# Mutating an antibody Fv against a DUF1780 domain-containing protein

The target is a DUF1780 domain-containing protein: MNEADYLRLLTRQAEQANDFLSNARKWDRERWVCQRFLEALNVPYRQEDFAAPGEQPPDVLFKGAGFEVFFVLDEGRRLNEEWREELTRRRQAVSLRQLIRREERPQRIAAAELQARLAPTLRKKAHNYSERGIDHGELDLLAFVNLKRAVPDFNTPFPPPTEYLRQGWRSLSMVGPTFARVLFAHSGAPEFLRANLGRSILFDAGVGL

The starting Fv, with heavy and light chains each numbered sequentially: VH: DVQLQESGPSLVKPSQTLSLTCSVTGDSISKRRWSWIRKFPGNRLEYMGYVTKSGITYYNPSLKSRISITRDTSKNQYYLDLNSVTTEDTATYYCANQNLKYWGQGTLVTVSA VL: DIVLTQSPATLSVTPGNSVSLSCRASQSIESWLHWYQQKSHESPRLLIKYATKLESGIPSRFRGRGRGTRFRLSINSVETEDFGMYFCQQGFLIPYTFGGGTKLEIK

Folding the sequences together gives this model.
Amino acid sequence: MNEADYLRLLTRQAEQANDFLSNARKWDRERWVCQRFLEALNVPYRQEDFAAPGEQPPDVLFKGAGFEVFFVLDEGRRLNEEWREELTRRRQAVSLRQLIRREERPQRIAAAELQARLAPTLRKKAHNYSERGIDHGELDLLAFVNLKRAVPDFNTPFPPPTEYLRQGWRSLSMVGPTFARVLFAHSGAPEFLRANLGRSILFDAGVGL
Amino acid sequence: DVQLQESGPSLVKPSQTLSLTCSVTGDSISKRRWSWIRKFPGNRLEYMGYVTKSGITYYNPSLKSRISITRDTSKNQYYLDLNSVTTEDTATYYCANQNLKYWGQGTLVTVSA
Amino acid sequence: DIVLTQSPATLSVTPGNSVSLSCRASQSIESWLHWYQQKSHESPRLLIKYATKLESGIPSRFRGRGRGTRFRLSINSVETEDFGMYFCQQGFLIPYTFGGGTKLEIK
């Protein structure tokens, strides 16, 4: 494969990423996040096991779970803007050297800090759903963690997720490119969540956003 | 409008189970979260717990495993059981809806030998 | 648990005068503070939700303010029907908790 062919491949990949992040692909994205999470937990699934509810939340129904999917990014990042800019950059490149980026090493962060980063979104969702009369005790929150400037240190302990539990969600989980964890699950939550409670499941990076 | 009404015995002996019924009209108990709250002598209110529309329960940790909240959707009723009561469980018991806007009239339960 | 401290415990007022009741939370509860009135032999009545939002059917002489840890309920020109107990309640974290109450009584 010559350089020009490889440049075209990279551009096509950026086009696909931009399409995947579009509003029209919201259902595909949310299912994709759920699928990454289920694969990390070794929970088998078929495409027909997923259903979109008629009324949101939740975003995704799966075997008794009502997943409410949200993204956790570094402060100030927006994935759709990033990929739009990257597509422009790849379309303008005439050599691979022009695509080389100087990347800063991500800062190692404690598991406690990773967990704390969920707080703004969960507080906002709790308030919004309470005002709308939505019973968030029926919801399984699933955070897709995509950090460029931070790498979690899973040798440090996760603190008890006391505030999030006390907000009254049924369960709370995270999935990222290299890890998954069920932070808590109520006794009435689906068995596959309760069975994996408190395990940090680590794996090699897959294809991600 | 949603209306709630508590019913059950007004006197319970120590070590017995306190059992109350909340009858709901104007809404379906299968579509909403429902709560129990009690008010002790001296005007102290305590949130006891809830049951969600799918039957998931939350119980105040102060009550530990003594509390149970159940439902009968065919009767549009939900229930409170409080096990192993003591005189300190003497209170007025209220059922209430999800946002604590609609309350029953309250029923005084006295725990006494 | 989040402790709500209400003051004063009792407030005596002549009808027509205005009053203000205080509720202080042991930690920030943002705007998750609700106010209730309870008269003798009645169930609690929701007055104010989310610190400042007047519940439907509640007279405009009731006003709520505050955020974080300090909250107040004001009643402009108290009417005879306003006498009774007033409770604050936090909905921020379970278990939800109530303040100890303020008794509003005729002077």
């Amino acid at each position: 494969m010559n350089e020009a062919d490889y440049l075209r491949l990279l551009t096509r990949q950026a086009e696909q990423a931009n399409d995947f992040l579009s509003n029209a692909r919201k259902w595909d994205r949310e299912r994709w996040v759920c699928q990454r999470f289920l694969e990390a937990l070794n929970v088998p699934y078929r495409q027909e096991d997923f259903a979109a509810p008629g009324e949101q939340p939740p975003d995704v129904l799966f075997k008794g779970a009502g997943f409410e999917v949200f993204f956790v990014l570094d402060e100030g990042r927006r994935l759709n803007e990033e990929w739009r800019e990257e597509l422009t950059r790849r379309r303008q490149a005439v050599s691979l050297r022009q695509l080389i980026r100087r990347e800063e090493r991500p800062q190692r962060i404690a598991a406690a800090e990773l967990q704390a980063r969920l707080a703004p979104t969960l507080r906002k969702k709790a308030h919004n759903y309470s005002e709308r009369g939505i019973d968030h005790g029926e919801l399984d929150l699933l955070a897709f963690v995509n950090l460029k400037r931070a790498v979690p240190d899973f040798n440090t302990p996760f603190p008890p997720p006391t505030e999030y539990l006390r907000q009254g969600w049924r369960s709370l989980s995270m999935v990222g490119p290299t890890f998954a964890r069920v932070l808590f699950a109520h006794s009435g939550a689906p068995e596959f969540l309760r069975a994996n409670l408190g395990r940090s499941i680590l794996f090699d990076a897959g294809v991600g956003l | 409008d949603v209306q709630l009404q508590e019913s059950g015995p007004s006197l319970v002996k120590p070590s017995q189970t306190l059992s109350l019924t909340c009858s709901v009209t104007g809404d379906s108990i299968s579509k909403r979260r429902w709560s129990w709250i009690r008010k002790f002598p001296g005007n102290r209110l305590e949130y006891m717990g809830y049951v969600t529309k799918s039957g998931i329960t939350y119980y105040n940790p102060s009550l530990k495993s003594r509390i149970s909240i159940t439902r009968d959707t065919s009767k549009n009723q939900y229930y409170l059981d409080l096990n192993s009561v003591t005189t300190e469980d003497t209170a007025t018991y209220y059922c209430a809806n999800q946002n604590l806007k609609y309350w029953g009239q309250g029923t005084l339960v006295t725990v006494s030998a | 648990d989040i402790v709500l401290t209400q003051s004063p415990a009792t407030l005596s007022v002549t009808p027509g005068n205005s009053v203000s009741l205080s509720c202080r939370a042991s930690q920030s509860i943002e705007s998750w503070l609700h106010w209730y009135q309870q008269k003798s032999h009645e169930s609690p009545r929701l007055l104010i939700k989310y610190a400042t939002k007047l519940e439907s059917g509640i007279p405009s002489r009731f006003r709520g303010r505050g955020r974080g840890t300090r909250f107040r309920l004001s009643i402009n020109s108290v009417e005879t029907e306003d006498f009774g107990m007033y409770f604050c309640q936090q909905g921020f974290l379970i278990p939800y908790t109530f303040g100890g109450g303020t008794k509003l009584e005729i002077k």

All structures here are predicted, and every binding outcome is computed from their interfaces rather than measured.

## Round 1: heavy Ile29 to Val, heavy Trp34 to Arg

Introducing heavy Ile29 to Val and Trp34 to Arg increases predicted affinity, and the pair enters the baseline. Neither position steadily touches the target, before or after. Elsewhere, the heavy Lys53 backbone gains a hydrogen bond to target Glu138, while heavy Gln98 loses one to target Gly133. This exchange does not readily explain the gain.

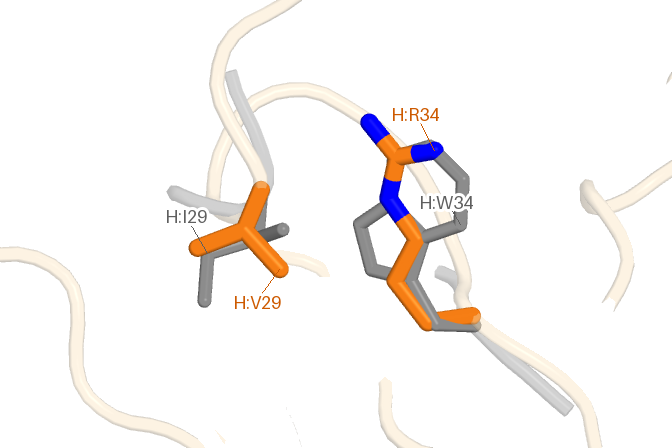
Heavy Ile29 to Val and Trp34 to Arg, with old side chains gray and new ones orange; target residues, blue in other close-ups, are too distant to appear. Each close-up shows one of several predicted models, with close polar atoms joined by dashes; the text follows the consensus of the predictions, so the two can differ.

## Round 2: heavy Arg33 to His, heavy Tyr58 to Phe

As for these mutations, the Fv ends up with far worse predicted binding and no reliable placement. In the baseline, heavy Arg33 forms a salt bridge with target Asp135, and heavy Tyr58 hydrogen-bonds to the target backbone at Gly137, Gly168 and Trp169. Histidine is mostly uncharged and phenylalanine lacks the hydroxyl, so either could be responsible.

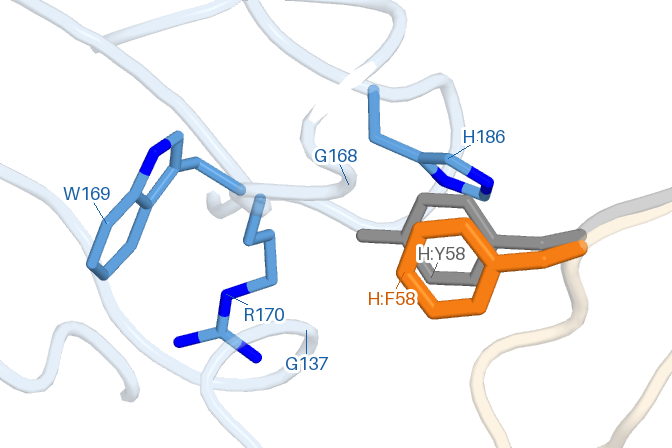
Heavy Tyr58 to Phe, overlaid on the baseline pose beside target Gly137, Gly168 and Trp169.

## Round 3: heavy Thr52 to Tyr, heavy Thr57 to Met

Here two threonines are replaced, and the result is a far looser predicted binder, with no trustworthy pose. Heavy Thr52 ordinarily rests against target Asp135 and Gly137 and hydrogen-bonds to Glu138, a niche probably too small for tyrosine. Heavy Thr57 bonds to target His186 through its backbone, which methionine could in principle preserve.

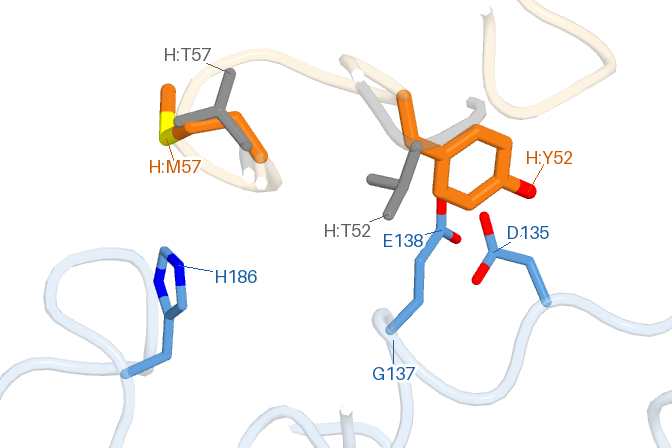
Heavy Thr52 to Tyr and Thr57 to Met, overlaid on the baseline pose near target Asp135, Glu138 and His186.

## Round 4: heavy Ile56 to Lys, light Ile94 to Tyr

As far as predicted binding goes, this pair is severely detrimental, leaving the pose uncertain. Heavy Ile56 lies against target Arg170, His186 and Gly188, where lysine may meet charge repulsion. Light Ile94 holds target Arg166 through packing and backbone hydrogen bonds, which a bulky ring might disturb.

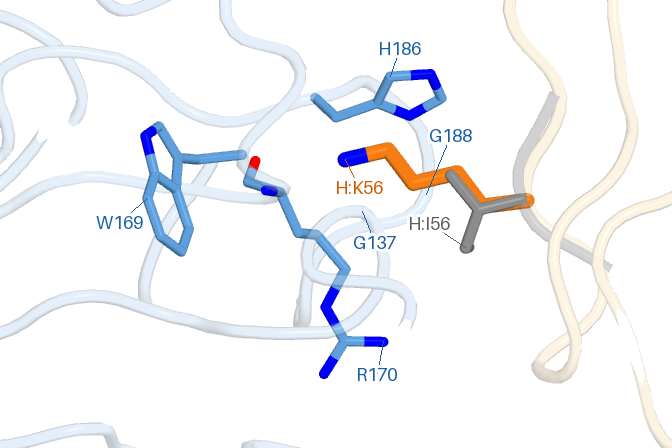
Heavy Ile56 to Lys, overlaid on the baseline pose beside target Arg170, His186 and Gly188.

## Round 5: light Ser31 to Asp, light Ile94 to Leu

Introducing light Ser31 to Asp and Ile94 to Leu raises predicted affinity, and both join the baseline. Light Asp31 keeps serine's hydrogen bond to target His127 and adds packing, plausibly because a carboxylate suits the imidazole ring. Light Leu94 preserves the contacts with target Arg166, while heavy Tyr58 loses contact with target Gly168 and His186. Neither mutation can be credited alone.

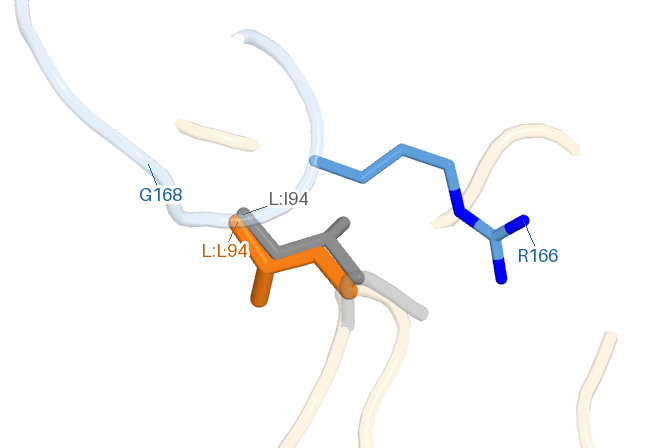
Light Ile94 to Leu beside target Arg166 and Gly168.

## Round 6: heavy Arg32 to Tyr, heavy Gln98 to Leu

As for this pair, the Fv is predicted to bind about as well as before, and the baseline stands. Heavy position 32 makes no lasting contact either way. Heavy Gln98, again hydrogen-bonded to target Gly133 in this baseline, also touches Asp135. Leucine packs against both, perhaps offsetting the lost bond.

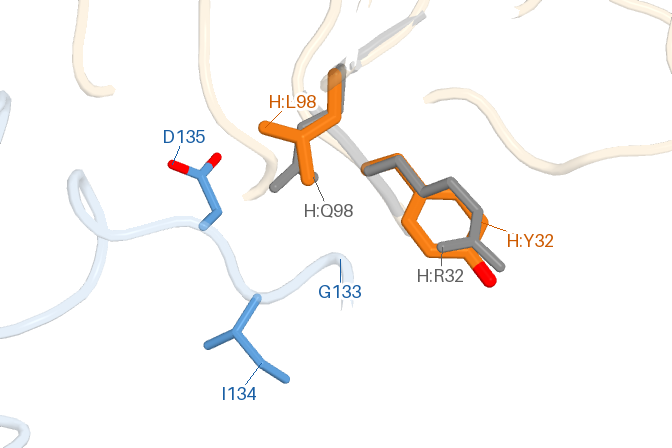
Heavy Gln98 to Leu and Arg32 to Tyr, with target Gly133, Ile134 and Asp135.

## Round 7: heavy Arg33 to Lys, light Tyr50 to Val

These mutations yield a far looser predicted binder than the baseline, without a dependable pose. Lysine keeps the charge of heavy Arg33 but may not match its geometry at target Asp135. Valine lacks both the ring that light Tyr50 lays against target His127 and Glu131 and the hydroxyl available to Ser130 and the Glu131 backbone.

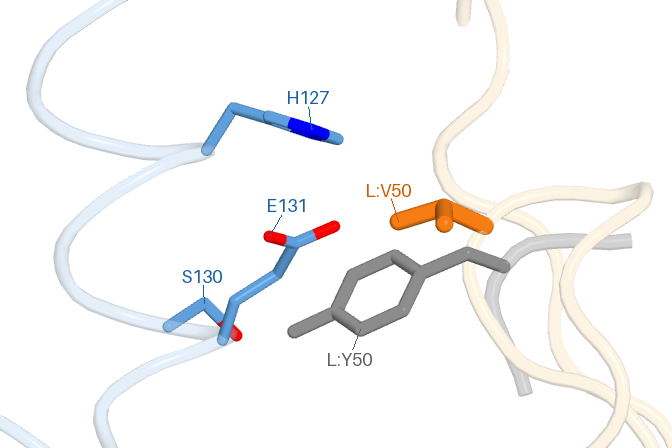
Light Tyr50 to Val beside target His127, Ser130 and Glu131.

## Round 8: heavy Ser54 to Glu, light Tyr50 to Ile

For predicted binding, this combination is strongly detrimental, and no convincing pose emerges. Heavy Ser54 hydrogen-bonds to target Glu138, so glutamate would probably bring like charges together. Isoleucine, like valine, offers neither the ring nor the hydroxyl of light Tyr50.

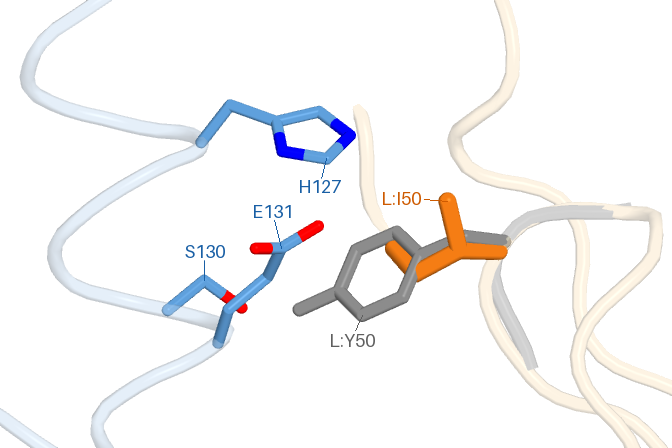
Light Tyr50 to Ile, overlaid on the baseline pose beside target His127, Ser130 and Glu131.

## Round 9: light Phe92 to Gln, light Leu93 to Thr

Introducing these polar residues sharply decreases predicted affinity and leaves the placement unresolved. Light Phe92 only grazes the target, whereas light Leu93 packs against target Glu163 and Arg166. Threonine may cover the aliphatic stems of those charged residues less well, although the two effects cannot be separated.

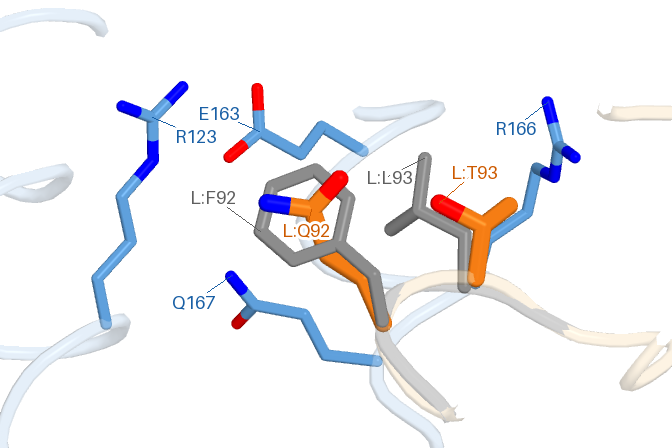
Light Leu93 to Thr and Phe92 to Gln, overlaid on the baseline pose near target Arg123, Glu163 and Arg166.

## Round 10: heavy Gly55 to Tyr, light Phe92 to Trp

As for these aromatic mutations, the Fv ends up with worse predicted binding. Heavy position 55 still has no steady contact. Light Trp92 turns a glancing contact with target Arg123 into packing, but light Asp31 loses its packing against target His127, and light Tyr50 its bond to the target Glu131 backbone. Added bulk may shift the fit.

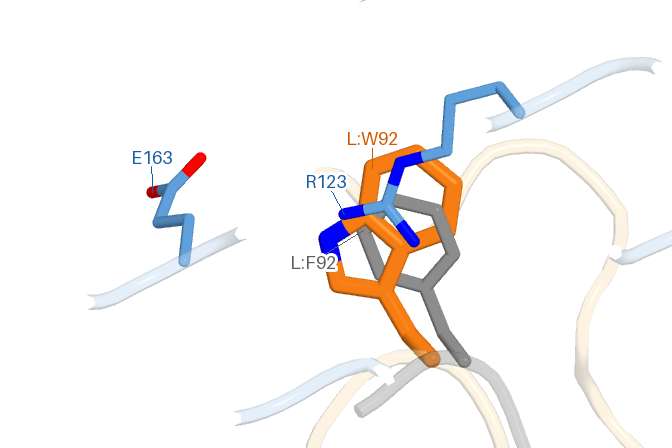
Light Phe92 to Trp beside target Arg123 and Glu163.

## Round 11: heavy Ser54 to Gln, light Tyr50 to Phe

With this pair under evaluation, the Fv is a far looser predicted binder than the baseline. Heavy Gln54 keeps its backbone bond to target Glu138 but trades serine's side-chain bond for packing there and a bond to target Arg170. Light Phe50 still packs against target His127 and Glu131 yet loses tyrosine's hydrogen bonds. The missing hydroxyl is a likely cause, though glutamine may contribute.

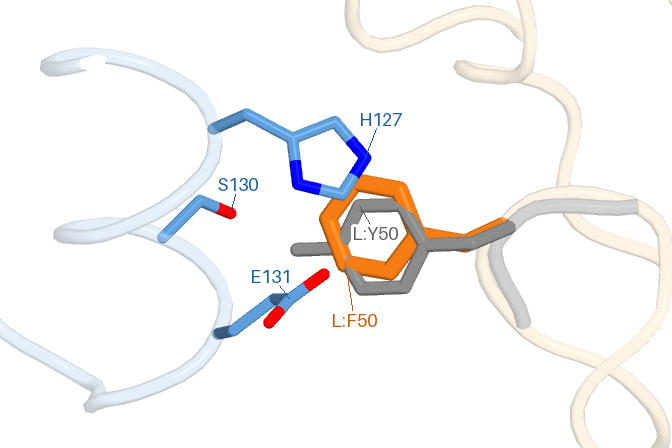
Light Tyr50 to Phe beside target His127, Ser130 and Glu131.

## Round 12: heavy Thr52 to Lys, light Asp31 to Thr

As far as modelled binding goes, these mutations are highly detrimental, giving no credible pose. Lysine complements target Asp135 and Glu138 in charge but may be too long for the niche of heavy Thr52. Threonine also removes the carboxylate that light Asp31 presents to target His127.

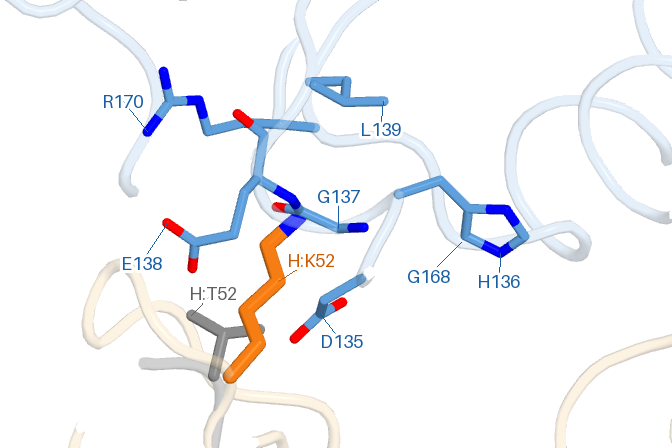
Heavy Thr52 to Lys, overlaid on the baseline pose among target Asp135, Gly137 and Glu138.

## Round 13: heavy Ile56 to Ala, light Phe92 to Leu

Introducing these smaller side chains lowers predicted affinity. Heavy Ala56 merely brushes target Gly188, giving up isoleucine's packing against Arg170 and His186. Light Leu92 gains packing against target Arg123, apparently too little to compensate.

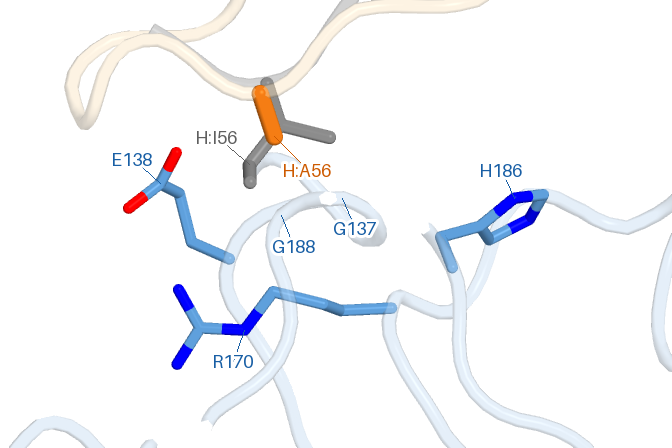
Heavy Ile56 to Ala beside target Arg170, His186 and Gly188.

## Round 14: heavy Ser54 to Gly, light Phe92 to Met

As for this combination, predicted binding stays about the same, and neither mutation is kept. Heavy Gly54 retains the backbone bond to target Glu138, suggesting that serine's side-chain bond is dispensable. Light Met92 remains peripheral, and light Glu30 loses its salt bridge to target Arg123 without evident net cost.

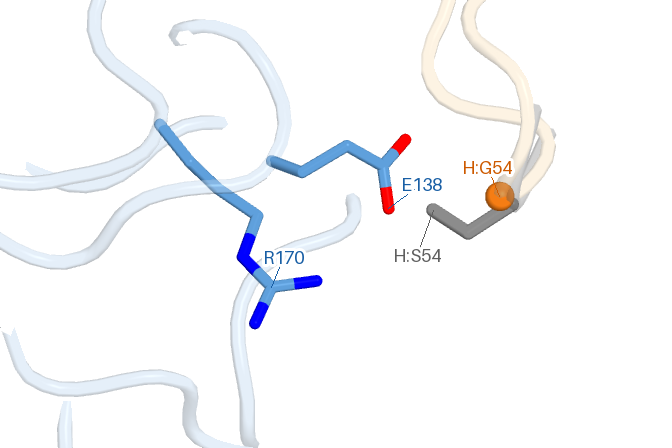
Heavy Ser54 to Gly beside target Glu138 and Arg170.

## Round 15: heavy Thr52 to Glu, light Leu94 to Phe

These mutations produce a far looser predicted binder than the baseline, with its orientation in doubt. Heavy Glu52 would put a longer, acidic side chain beside target Asp135 and Glu138. Light Phe94, like tyrosine earlier, may crowd the backbone bonds to target Arg166.

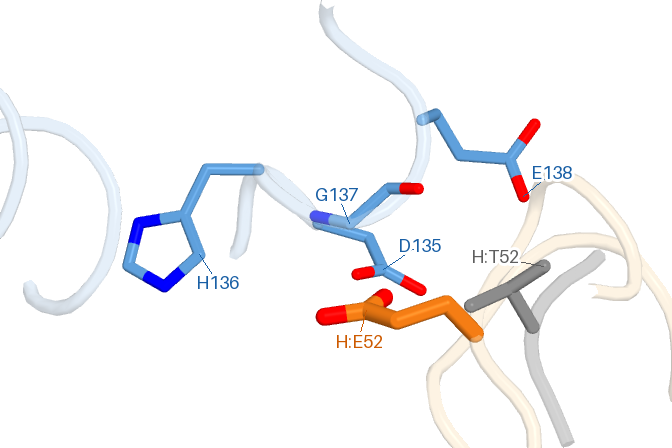
Heavy Thr52 to Glu, overlaid on the baseline pose beside target Asp135 and Glu138.

## Round 16: heavy Asn99 to Lys, light Leu93 to Gly

For predicted binding, this pair is very detrimental, and the Fv adopts a different pose. Heavy Asn99 has no steady contact, whereas lysine forms a salt bridge with target Glu104, outside the original site. Light Gly93 abandons target Glu163 and Arg166 and only skims Arg108 and Asp153. Either mutation could drive the move.

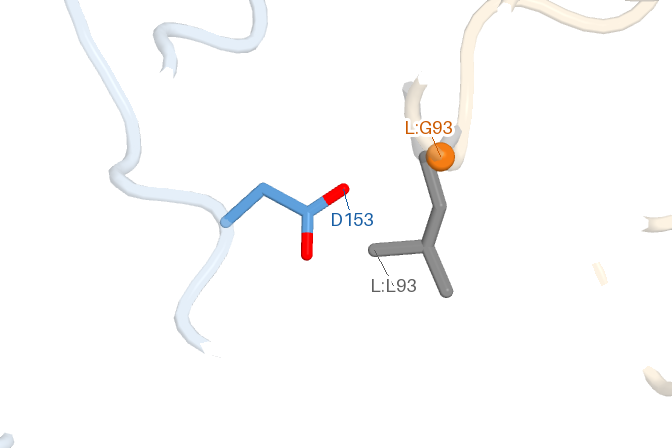
Light Leu93 to Gly near target Asp153, with the baseline Fv overlaid on the new pose.

## The resulting design

The best design combines heavy Ile29 to Val and Trp34 to Arg with light Ser31 to Asp and Ile94 to Leu. It is predicted to bind far better than the starting Fv, through a confidently modelled interface.

Its sequence is: VH: DVQLQESGPSLVKPSQTLSLTCSVTGDSVSKRRRSWIRKFPGNRLEYMGYVTKSGITYYNPSLKSRISITRDTSKNQYYLDLNSVTTEDTATYYCANQNLKYWGQGTLVTVSA VL: DIVLTQSPATLSVTPGNSVSLSCRASQSIEDWLHWYQQKSHESPRLLIKYATKLESGIPSRFRGRGRGTRFRLSINSVETEDFGMYFCQQGFLLPYTFGGGTKLEIK

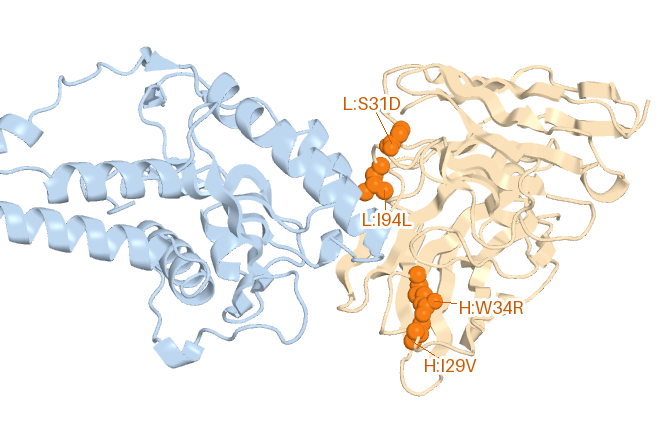
The final complex, with the target pale blue, the Fv pale orange and the mutated side chains as orange spheres.

## What the target wants

Because mutations come in pairs, individual preferences are inferences. On the heavy chain, the predictions favor Arg33 and compact Thr52 against the target's acidic Asp135 and Glu138. They also favor a small residue at heavy 54, whose backbone bonds to target Glu138, and a substantial aliphatic side chain at heavy 56 against target Arg170 and His186.

On the light chain, they favor Tyr50, hydroxyl included, and Asp31 along the target helix bearing His127, Ser130 and Glu131, which the untested light Trp32 and Lys53 also contact. Leucines at light 93 and 94 suit target Arg166.

The predictions disfavor long or charged residues at heavy 52, lysine or alanine at heavy 56, aromatic rings at light 94, and trimming light Tyr50 or Leu93. Extra packing at light 92 brings no predicted gain in the combinations tried.